Swapping side chains on a minibinder for orotate phosphoribosyltransferase

Our target is orotate phosphoribosyltransferase from Agaricomycotina.

Target sequence: MTTSSLPNYKSQLIEHAMSVDALKFGTFTLKSGRISPYFFNAGLLCTGPILATLASAYAATIIEAQSSSPSSNALPKFDVLFGPAYKGIPFASTTALLLHTQHNIQVGFAYDRKEAKDHGEGGMMVGVPVQGKKVVILDDVMTSGKAVRGAIDTVKANGGEVVGVVQALDREEVGQDGVSSTVKEVEDLVGQGRVQSILKMRDLMIWLEKNGMQKELTDMREYWQQYGLKN

Starting binder sequence: DTLEELEEDLEAIRRDHVRRSRPTVRRLWEIEEDLEEMAQEQNPDKKEQERLEREYARLEKIRDRYMRRYRRLVARRIRRFLQ

Predicted starting complex, target first:
Amino acid sequence: MTTSSLPNYKSQLIEHAMSVDALKFGTFTLKSGRISPYFFNAGLLCTGPILATLASAYAATIIEAQSSSPSSNALPKFDVLFGPAYKGIPFASTTALLLHTQHNIQVGFAYDRKEAKDHGEGGMMVGVPVQGKKVVILDDVMTSGKAVRGAIDTVKANGGEVVGVVQALDREEVGQDGVSSTVKEVEDLVGQGRVQSILKMRDLMIWLEKNGMQKELTDMREYWQQYGLKN
Amino acid sequence: DTLEELEEDLEAIRRDHVRRSRPTVRRLWEIEEDLEEMAQEQNPDKKEQERLEREYARLEKIRDRYMRRYRRLVARRIRRFLQ
């Protein structure tokens, strides 16, 4: 199934996330009232082995997005990975490490403090200074976009430029207003094609089909029909 | 009335709807994020959970009013084109 196959880093992340119940297929009532055929909890991605899988997947996504292909909106070369507190901090640090060890790419990492944000100014920055630097933000799932927009503001206030965002999962569904996409809103801030994702809902459907999980695949297709971003 | 004019007007209606509903939709998602995080805490603040649930219910009603407005504006514009 050449046109439906997934890169190894995507299938490895799906399988590992399922093994720790971070990704589940079934019937889940979301707070919005939508009946989702799957659930993803990045909070369960918190052991050494799965962090290695996740960081390798972030790194591979970054490398793939930096391709010189003229048909892609490529992620530019950058200097710093930024991890919004608190979940993003381990993602930024482990991904910087694996970019070095697996891909011979040298980037720094930085993060902010939540408490500093509560005082009406940008967060207190920790890590590599961002002044004059190009920054990529890592996030798990961009829902409201609050963490990412806050990180953009903080980096800008400290003289840096956010040139991309990489999230673990894009659900590819319309917002609660029936029409909007947080991904598109953030692309308006950082540039077209500069919000990248390790996994998309369509990747999950490809994986389900390859693994013969037809009930789950049917449920995913029905959900996609109803709520998917069809752009 | 041309198809191009219809598409331009529908895009303007979409942009206005997104702009008007954005604070409500963003707050709904922020509450969802907070409630999800609290559900994984060992000792969540139950009074705060209840407060967030009530705020969520109120904002859902506001979001629904924006959705009805949006649908009405789109339907009206499409009817004009079909005349």
């Amino acid at each position: 199934m050449t046109t439906s196959s997934l890169p190894n880093y995507k299938s490895q992340l799906i399988e590992h996330a399922m093994s720790v119940d971070a990704l589940k297929f079934g019937t889940f009532t979301l707070k919005s009232g939508r009946i989702s055929p799957y659930f993803f909890n990045a909070g369960l991605l918190c052991t050494g082995p799965i962090l290695a899988t996740l960081a390798s997947a972030y790194a591979a996504t970054i490398i793939e997005a930096q391709s010189s292909s003229p048909s892609s909106n490529a992620l530019p070369k950058f200097d710093v990975l930024f991890g919004p507190a608190y979940k993003g901090i381990p993602f930024a640090s482990t991904t910087a490490l694996l970019l070095h060890t697996q891909h011979n790419i040298q980037v720094g990492f930085a993060y902010d403090r939540k408490e500093a944000k509560d005082h009406g100014e940008g967060g207190m920055m920790v890590g590599v200074p961002v002044q004059g630097k190009k920054v990529v933000i890592l996030d798990d799932v961009m829902t409201s976009g609050k963490a990412v927009r806050g990180a953009i503001d903080t980096v800008k206030a400290n003289g840096g430029e956010v040139v991309g965002v990489v999230q673990a999962l894009d659900r590819e569904e319309v917002g609660q207003d029936g029409v909007s996409s947080t991904v598109k809103e953030v692309e308006d801030l950082v540039g077209q094609g500069r919000v990248q994702s390790i996994l998309k809902m369509r990747d999950l459907m490809i994986w389900l089909e390859k693994n013969g999980m037809q009930k789950e695949l049917t449920d995913m297709r029905e959900y996609w029909q109803q709520y998917g971003l069809k752009n | 009335d041309t198809l191009e004019e219809l598409e331009e007007d529908l895009e303007a209606i979409r942009r206005d709807h997104v702009r008007r509903s954005r604070p409500t939709v963003r707050r709904l998602w922020e509450i969802e994020e907070d409630l999800e995080e609290m559900a994984q805490e060992q000792n969540p603040d139950k009074k705060e959970q209840e407060r967030l649930e009530r705020e969520y219910a109120r904002l859902e009603k506001i979001r629904d009013r924006y959705m009805r407005r949006y649908r009405r504006l789109v339907a009206r514009r499409i009817r004009r084109f079909l005349q």

Every structure and every effect on binding we discuss is predicted by computation, not measured.

We begin with the binder swaps E30->Q + E60->H, and predicted binding is essentially unchanged. Position 30 loosens its contact with target K146, while H60 gains a hydrogen bond to the backbone of target S32. Losses elsewhere, including the salt bridge from binder E53 to target K31, may offset that gain. We keep the starting binder as the parent sequence, the one we build on.

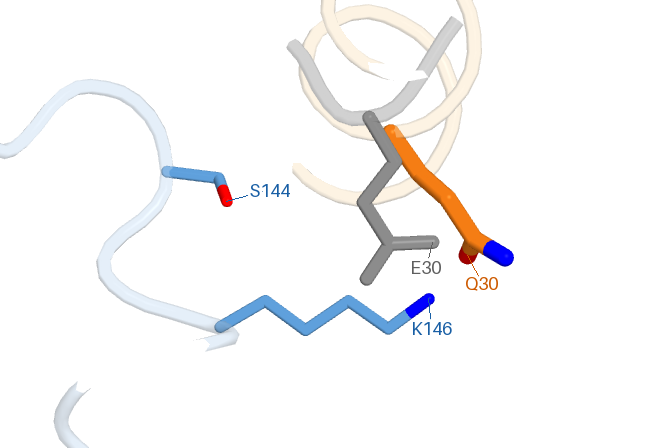
Binder swap E30->Q, with the old side chain gray, the new one orange, and target S144 and K146 blue. Throughout, dashed lines are the polar contacts of just the one model drawn; the discussion ignores those that don't recur across predictions.

With E53->D + R63->Y, the modelled interaction gets weaker. In the parent sequence, E53 pairs with target K31, and R63 lies against target Q176 and hydrogen-bonds to it. The new design cannot be placed reliably on the target, so we cannot tell which contact suffers.

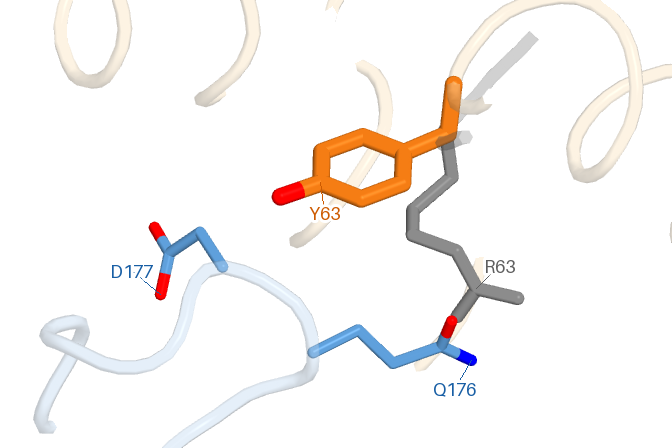
Binder swap R63->Y beside target Q176 and D177.

Next, R26->Y + E33->F is predicted to destabilize the complex greatly. Binder R26 normally forms a salt bridge with target E185, and binder E33 hydrogen-bonds to target T143 and S144. Aromatic rings are plausibly poor substitutes for these charged groups, although we have no dependable structure to check.

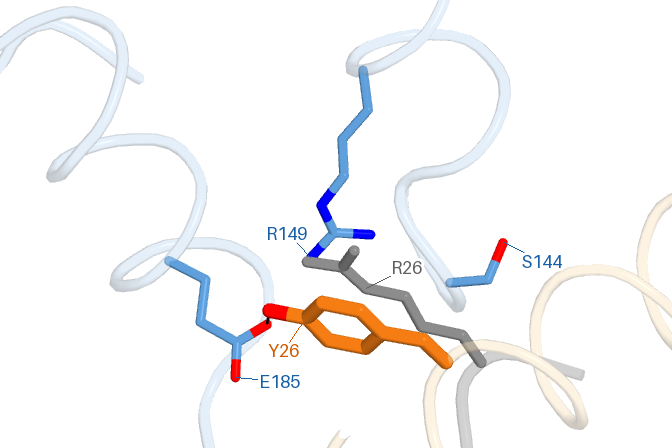
Binder swap R26->Y among target S144, R149 and E185.

For V25->L + E33->N, predicted binding is much weaker, and the binder's placement is again uncertain. Leucine adds bulk where V25 rests on target Q176 and D177. Asparagine is polar, but it is shorter than glutamate and uncharged, so it may fail to hold target T143 and S144.

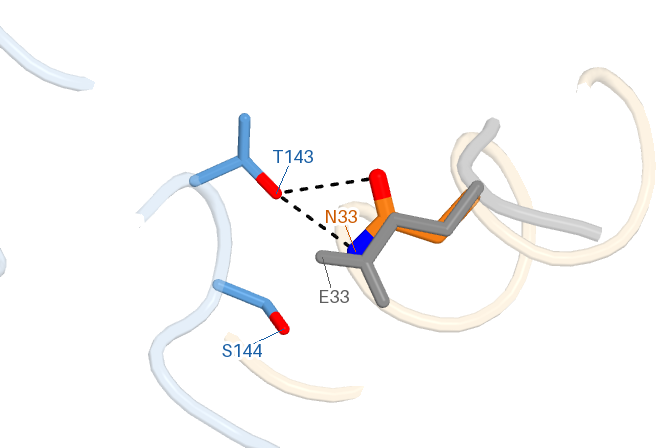
Binder swap E33->N next to target T143 and S144.

Now take R14->G + Q40->N, where predicted binding is improved. Position 14 gives up most of its contact with target V179, and position 40 loses its hydrogen bond to target N41. Elsewhere, binder V18 settles against target S180, while binder Y56 loses its hydrogen bond to target Q176. These are mostly losses, so the contacts do not explain the result. This design becomes the parent sequence.

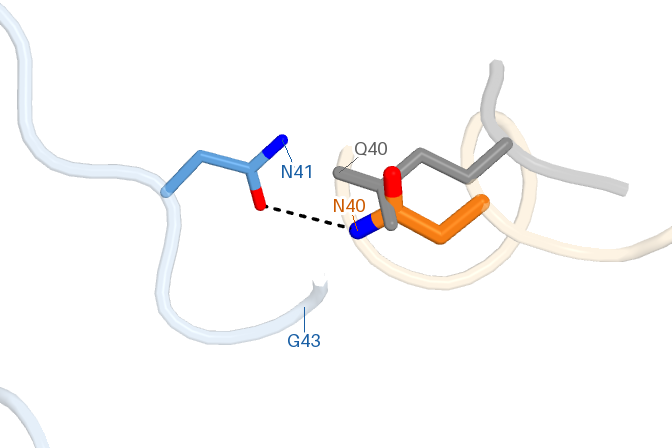
Binder swap Q40->N near target N41 and G43.

With R22->Y + V25->Y, the modelled interaction gets much weaker. Binder R22 only grazes target E185, whereas binder V25 sits against target Q176 and D177. No reliable arrangement emerges for the new design. Crowding at position 25 would fit both this result and the earlier leucine, but neither swap comes alone.

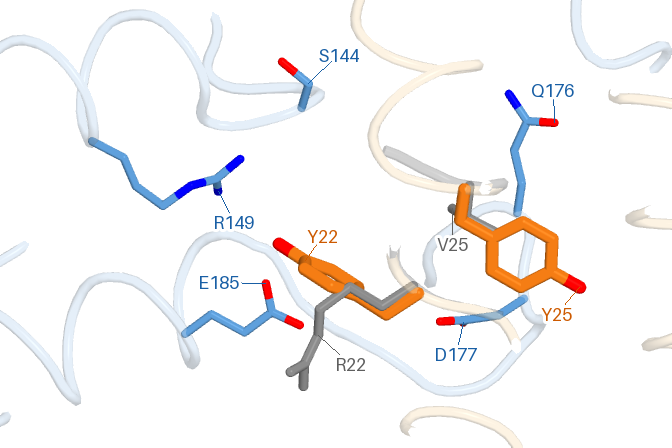
Binder swaps R22->Y + V25->Y, overlaid on the earlier design's pose, with target S144, R149, Q176, D177 and E185.

The pair E32->T + R63->W sharply reduces predicted binding. Both original side chains hydrogen-bond to target Q176, and E32 also leans on target K31. A short threonine and a bulky tryptophan may leave that glutamine poorly partnered, though this design gives no trustworthy structure.

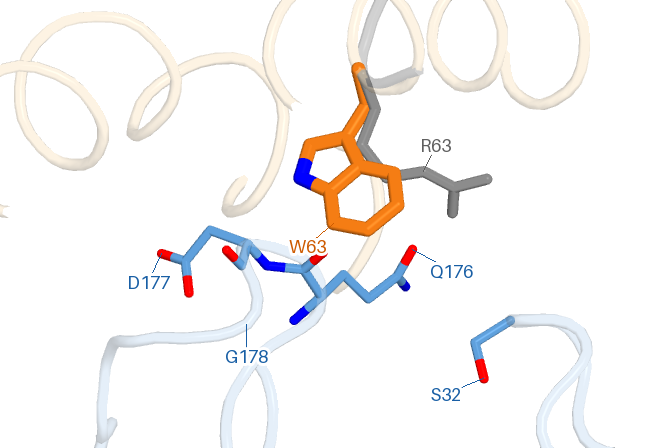
Binder swap R63->W, overlaid on the earlier design's pose, with target S32, Q176, D177 and G178.

Our next design carries E32->P + E37->V, and its predicted binding is far weaker. Proline still touches target K31 but loses the hydrogen bond to target Q176, and valine gives up a salt bridge to target K114. Binder E53 and Y56 also lose their hold on target K31. Proline lacks the backbone hydrogen that a helix needs, so distortion of the first helix could explain these wider losses.

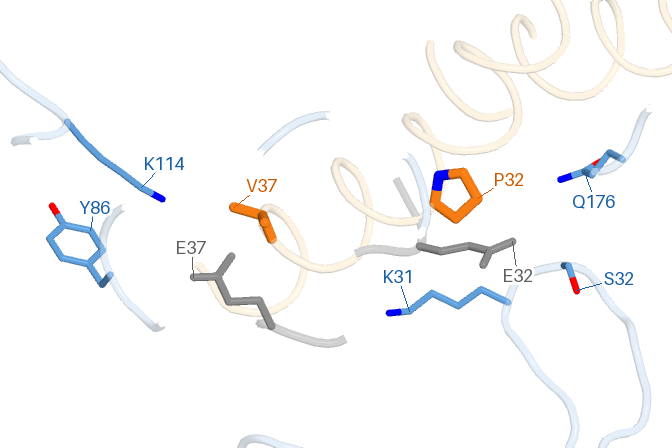
Binder swaps E32->P + E37->V with target K31, S32, Y86, K114 and Q176.

Then comes E32->N + N40->T, predicted to destabilize the complex severely. We get no convincing placement of the binder. In the parent sequence, N40 has no consistent partner, while E32 contacts target K31 and Q176, so position 32 is the likelier cause.

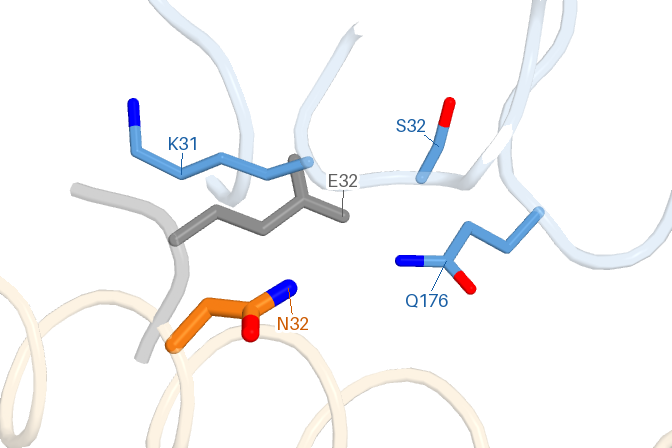
Binder swap E32->N beside target K31, S32 and Q176.

With E36->Q + E53->D, the modelled interaction gets stronger. Binder E36 has no lasting contact, but Q36 hydrogen-bonds to the backbone of target F40, perhaps because an amide can donate a hydrogen bond where a carboxylate cannot. The shorter D53 keeps the salt bridge to target K31, which suggests that R63->Y is the problem in their earlier pairing. Binder L35 also meets target K31, binder E37 pairs with target K87, and binder Y56 bonds to the backbone of target S32. Both swaps enter the parent sequence.

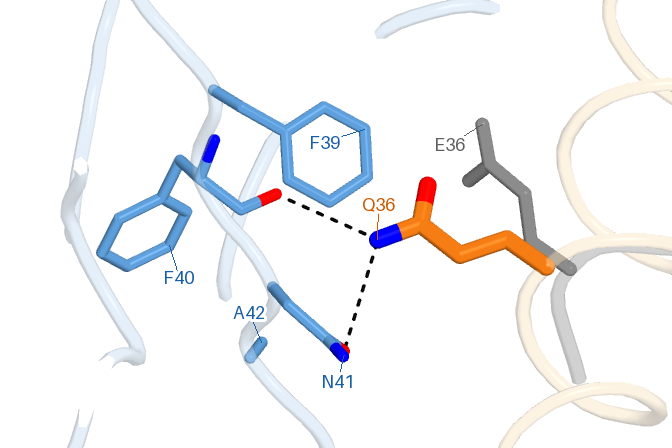
Binder swap E36->Q alongside target F39, F40, N41 and A42.

Consider W29->G + E37->D, which is predicted to stabilize the complex. The tryptophan covers target T143, S144, G175 and Q176, whereas glycine only brushes the first two. D37 preserves the salt bridge to target K87, and binder E33 gains a hydrogen bond to the backbone of target T143. Removing the large ring may let E33 sit better against that loop, but we cannot separate the two swaps. We carry both forward in the parent sequence.

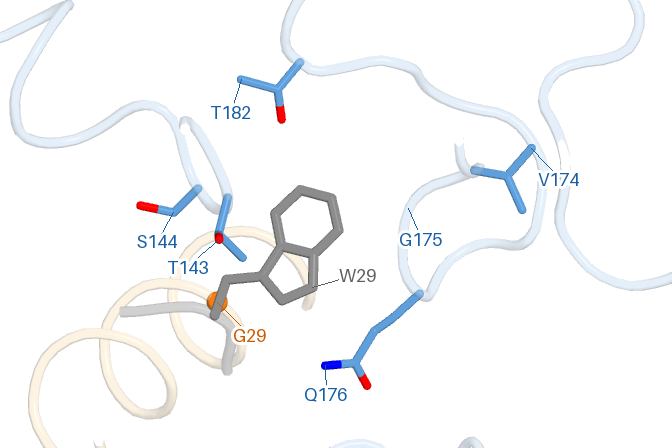
Binder swap W29->G among target T143, S144, V174, G175, Q176 and T182.

After L28->V + E33->W, predicted binding is greatly reduced. Valine hardly reaches target Q176, where leucine makes good contact. Tryptophan lies against target D140 and gives up the glutamate's hydrogen bonds to target T143 and S144, and binder Q36 loses its bond to target F40. The new packing appears to be a poor trade for those polar contacts.

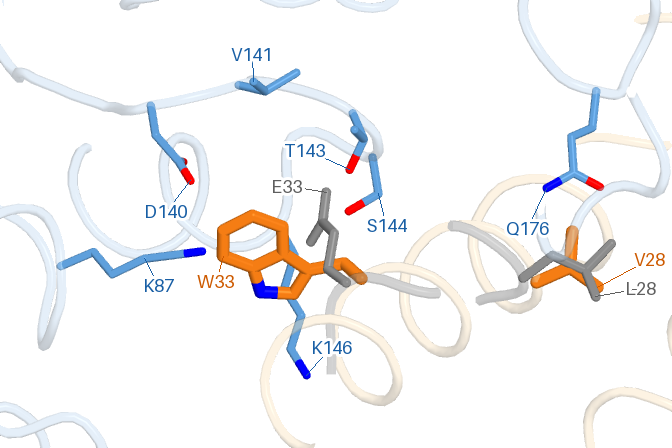
Binder swaps L28->V + E33->W with target K87, D140, T143, S144 and Q176.

For E30->L + E32->M, the modelled interaction gets far weaker. Position 30 still touches target K146 and position 32 still touches target K31, so the local contacts explain little. Farther away, binder R26 lets go of target R149 and E185, and binder V18 leaves target S180. Removing acids beside two lysines may cost electrostatic attraction, and the earlier tolerance of E30->Q points more toward position 32.

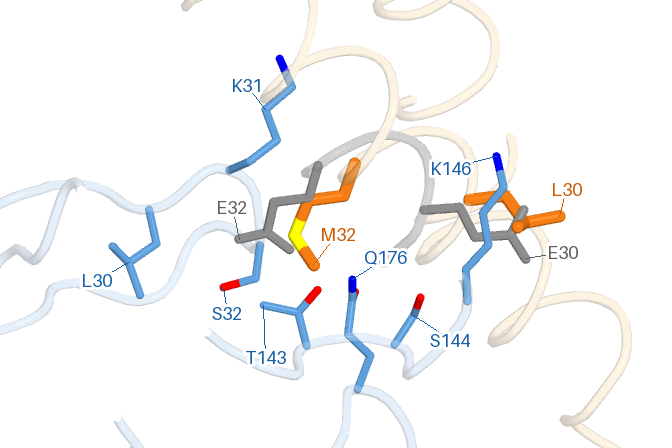
Binder swaps E30->L + E32->M with target K31, S32, S144, K146 and Q176.

Turning to E33->K + E60->D, we find much weaker predicted binding. Lysine forms a salt bridge with target D140, but it loses the hydrogen bonds to target T143 and S144 and brings positive charge close to target K87. Binder Q36 again loses target F40. Position 60 has only a glancing contact to give up, so the charge reversal is the more plausible cause.

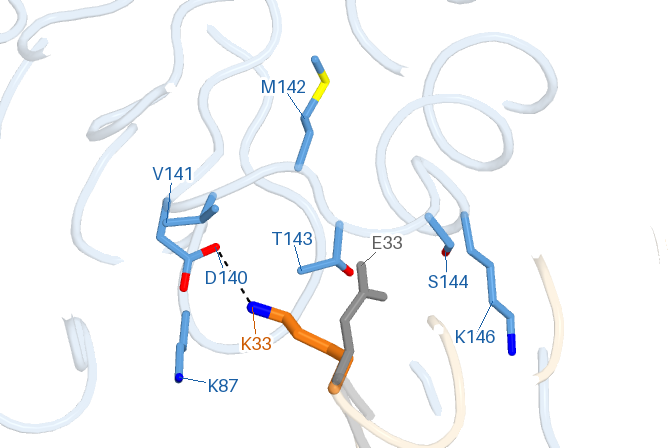
Binder swap E33->K among target K87, D140, M142, T143 and S144.

The design with E30->R + L35->N is predicted to destabilize the complex substantially. Arginine still lies against target K146, but now sets one positive side chain beside another. Asparagine loses most of the leucine's contact with target K31. Either could matter, and new hydrogen bonds from binder E32 to target Q176 and from binder Q36 to target N41 do not appear to compensate.

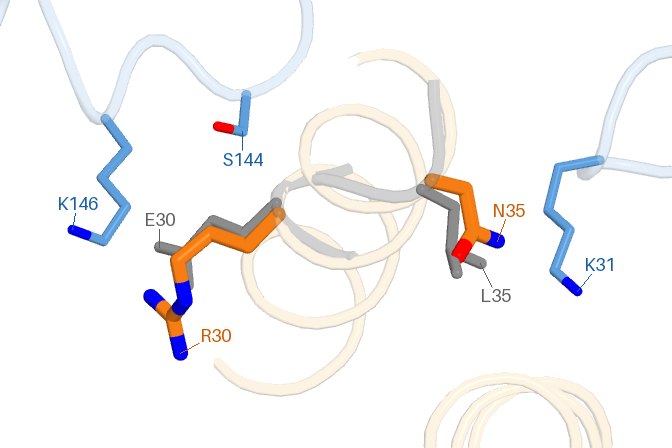
Binder swaps E30->R + L35->N near target K31, S144 and K146.

With S21->G + M67->L, predicted binding stays about the same. Glycine loses only a faint contact with target D177, and leucine rests on that same residue as methionine does, which fits the lack of change. The parent sequence stays as it is.

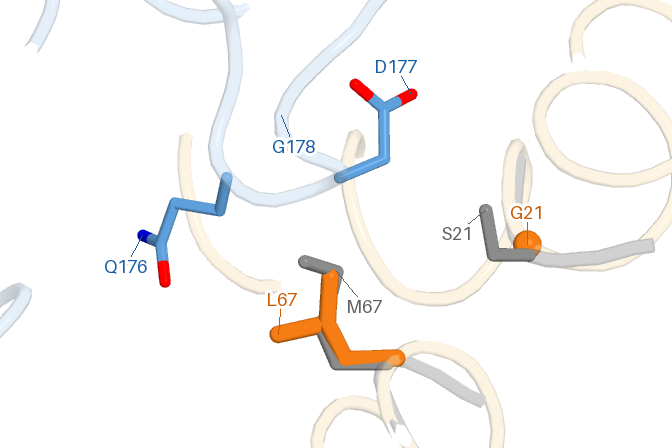
Binder swaps S21->G + M67->L beside target Q176, D177 and G178.

Our best design therefore carries R14->G + W29->G + E36->Q + E37->D + Q40->N + E53->D. Its predicted binding is far stronger than that of the starting binder, and its interface is modelled with confidence. In it, the hydrogen bonds from binder position 40 to target N41 and from binder Y56 to target Q176 are back.

Final binder sequence: DTLEELEEDLEAIGRDHVRRSRPTVRRLGEIEEDLQDMANEQNPDKKEQERLDREYARLEKIRDRYMRRYRRLVARRIRRFLQ

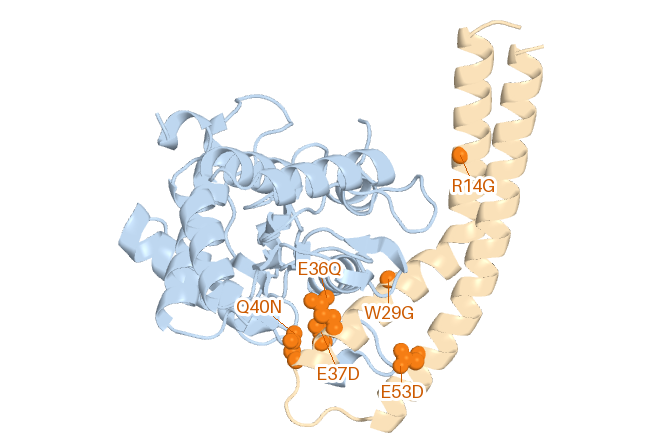
The whole final complex, with the target pale blue, the binder pale orange, and side chains that differ from the start as orange spheres.

So what does this target want? Because the swaps all come in pairs, our lessons about single positions are inferences. The predictions most consistently favor glutamate at binder position 33, bonding to the target's T143 and S144 loop, and at position 32, beside target K31. Every design that replaces either has much weaker predicted binding. That lysine is also met by an acid at binder position 53 and by binder L35 and Y56. Nearby, the predictions favor an amide at binder position 36 for the backbone of target F40, and an acid at 37 for target K87.

Along the target loop from Q176 to S180, the favored design offers nonpolar contact from binder V18, V25, L28, Y70 and a methionine or leucine at 67, with hydrogen bonds from binder H17, Y56 and R63. Binder R26 adds a salt bridge to target E185, while positions 14 and 29 need no large side chain. The predictions argue against extra bulk at 25, aromatic rings at 63, proline at 32, and positive charge at 30 or 33, where target lysines lie close by.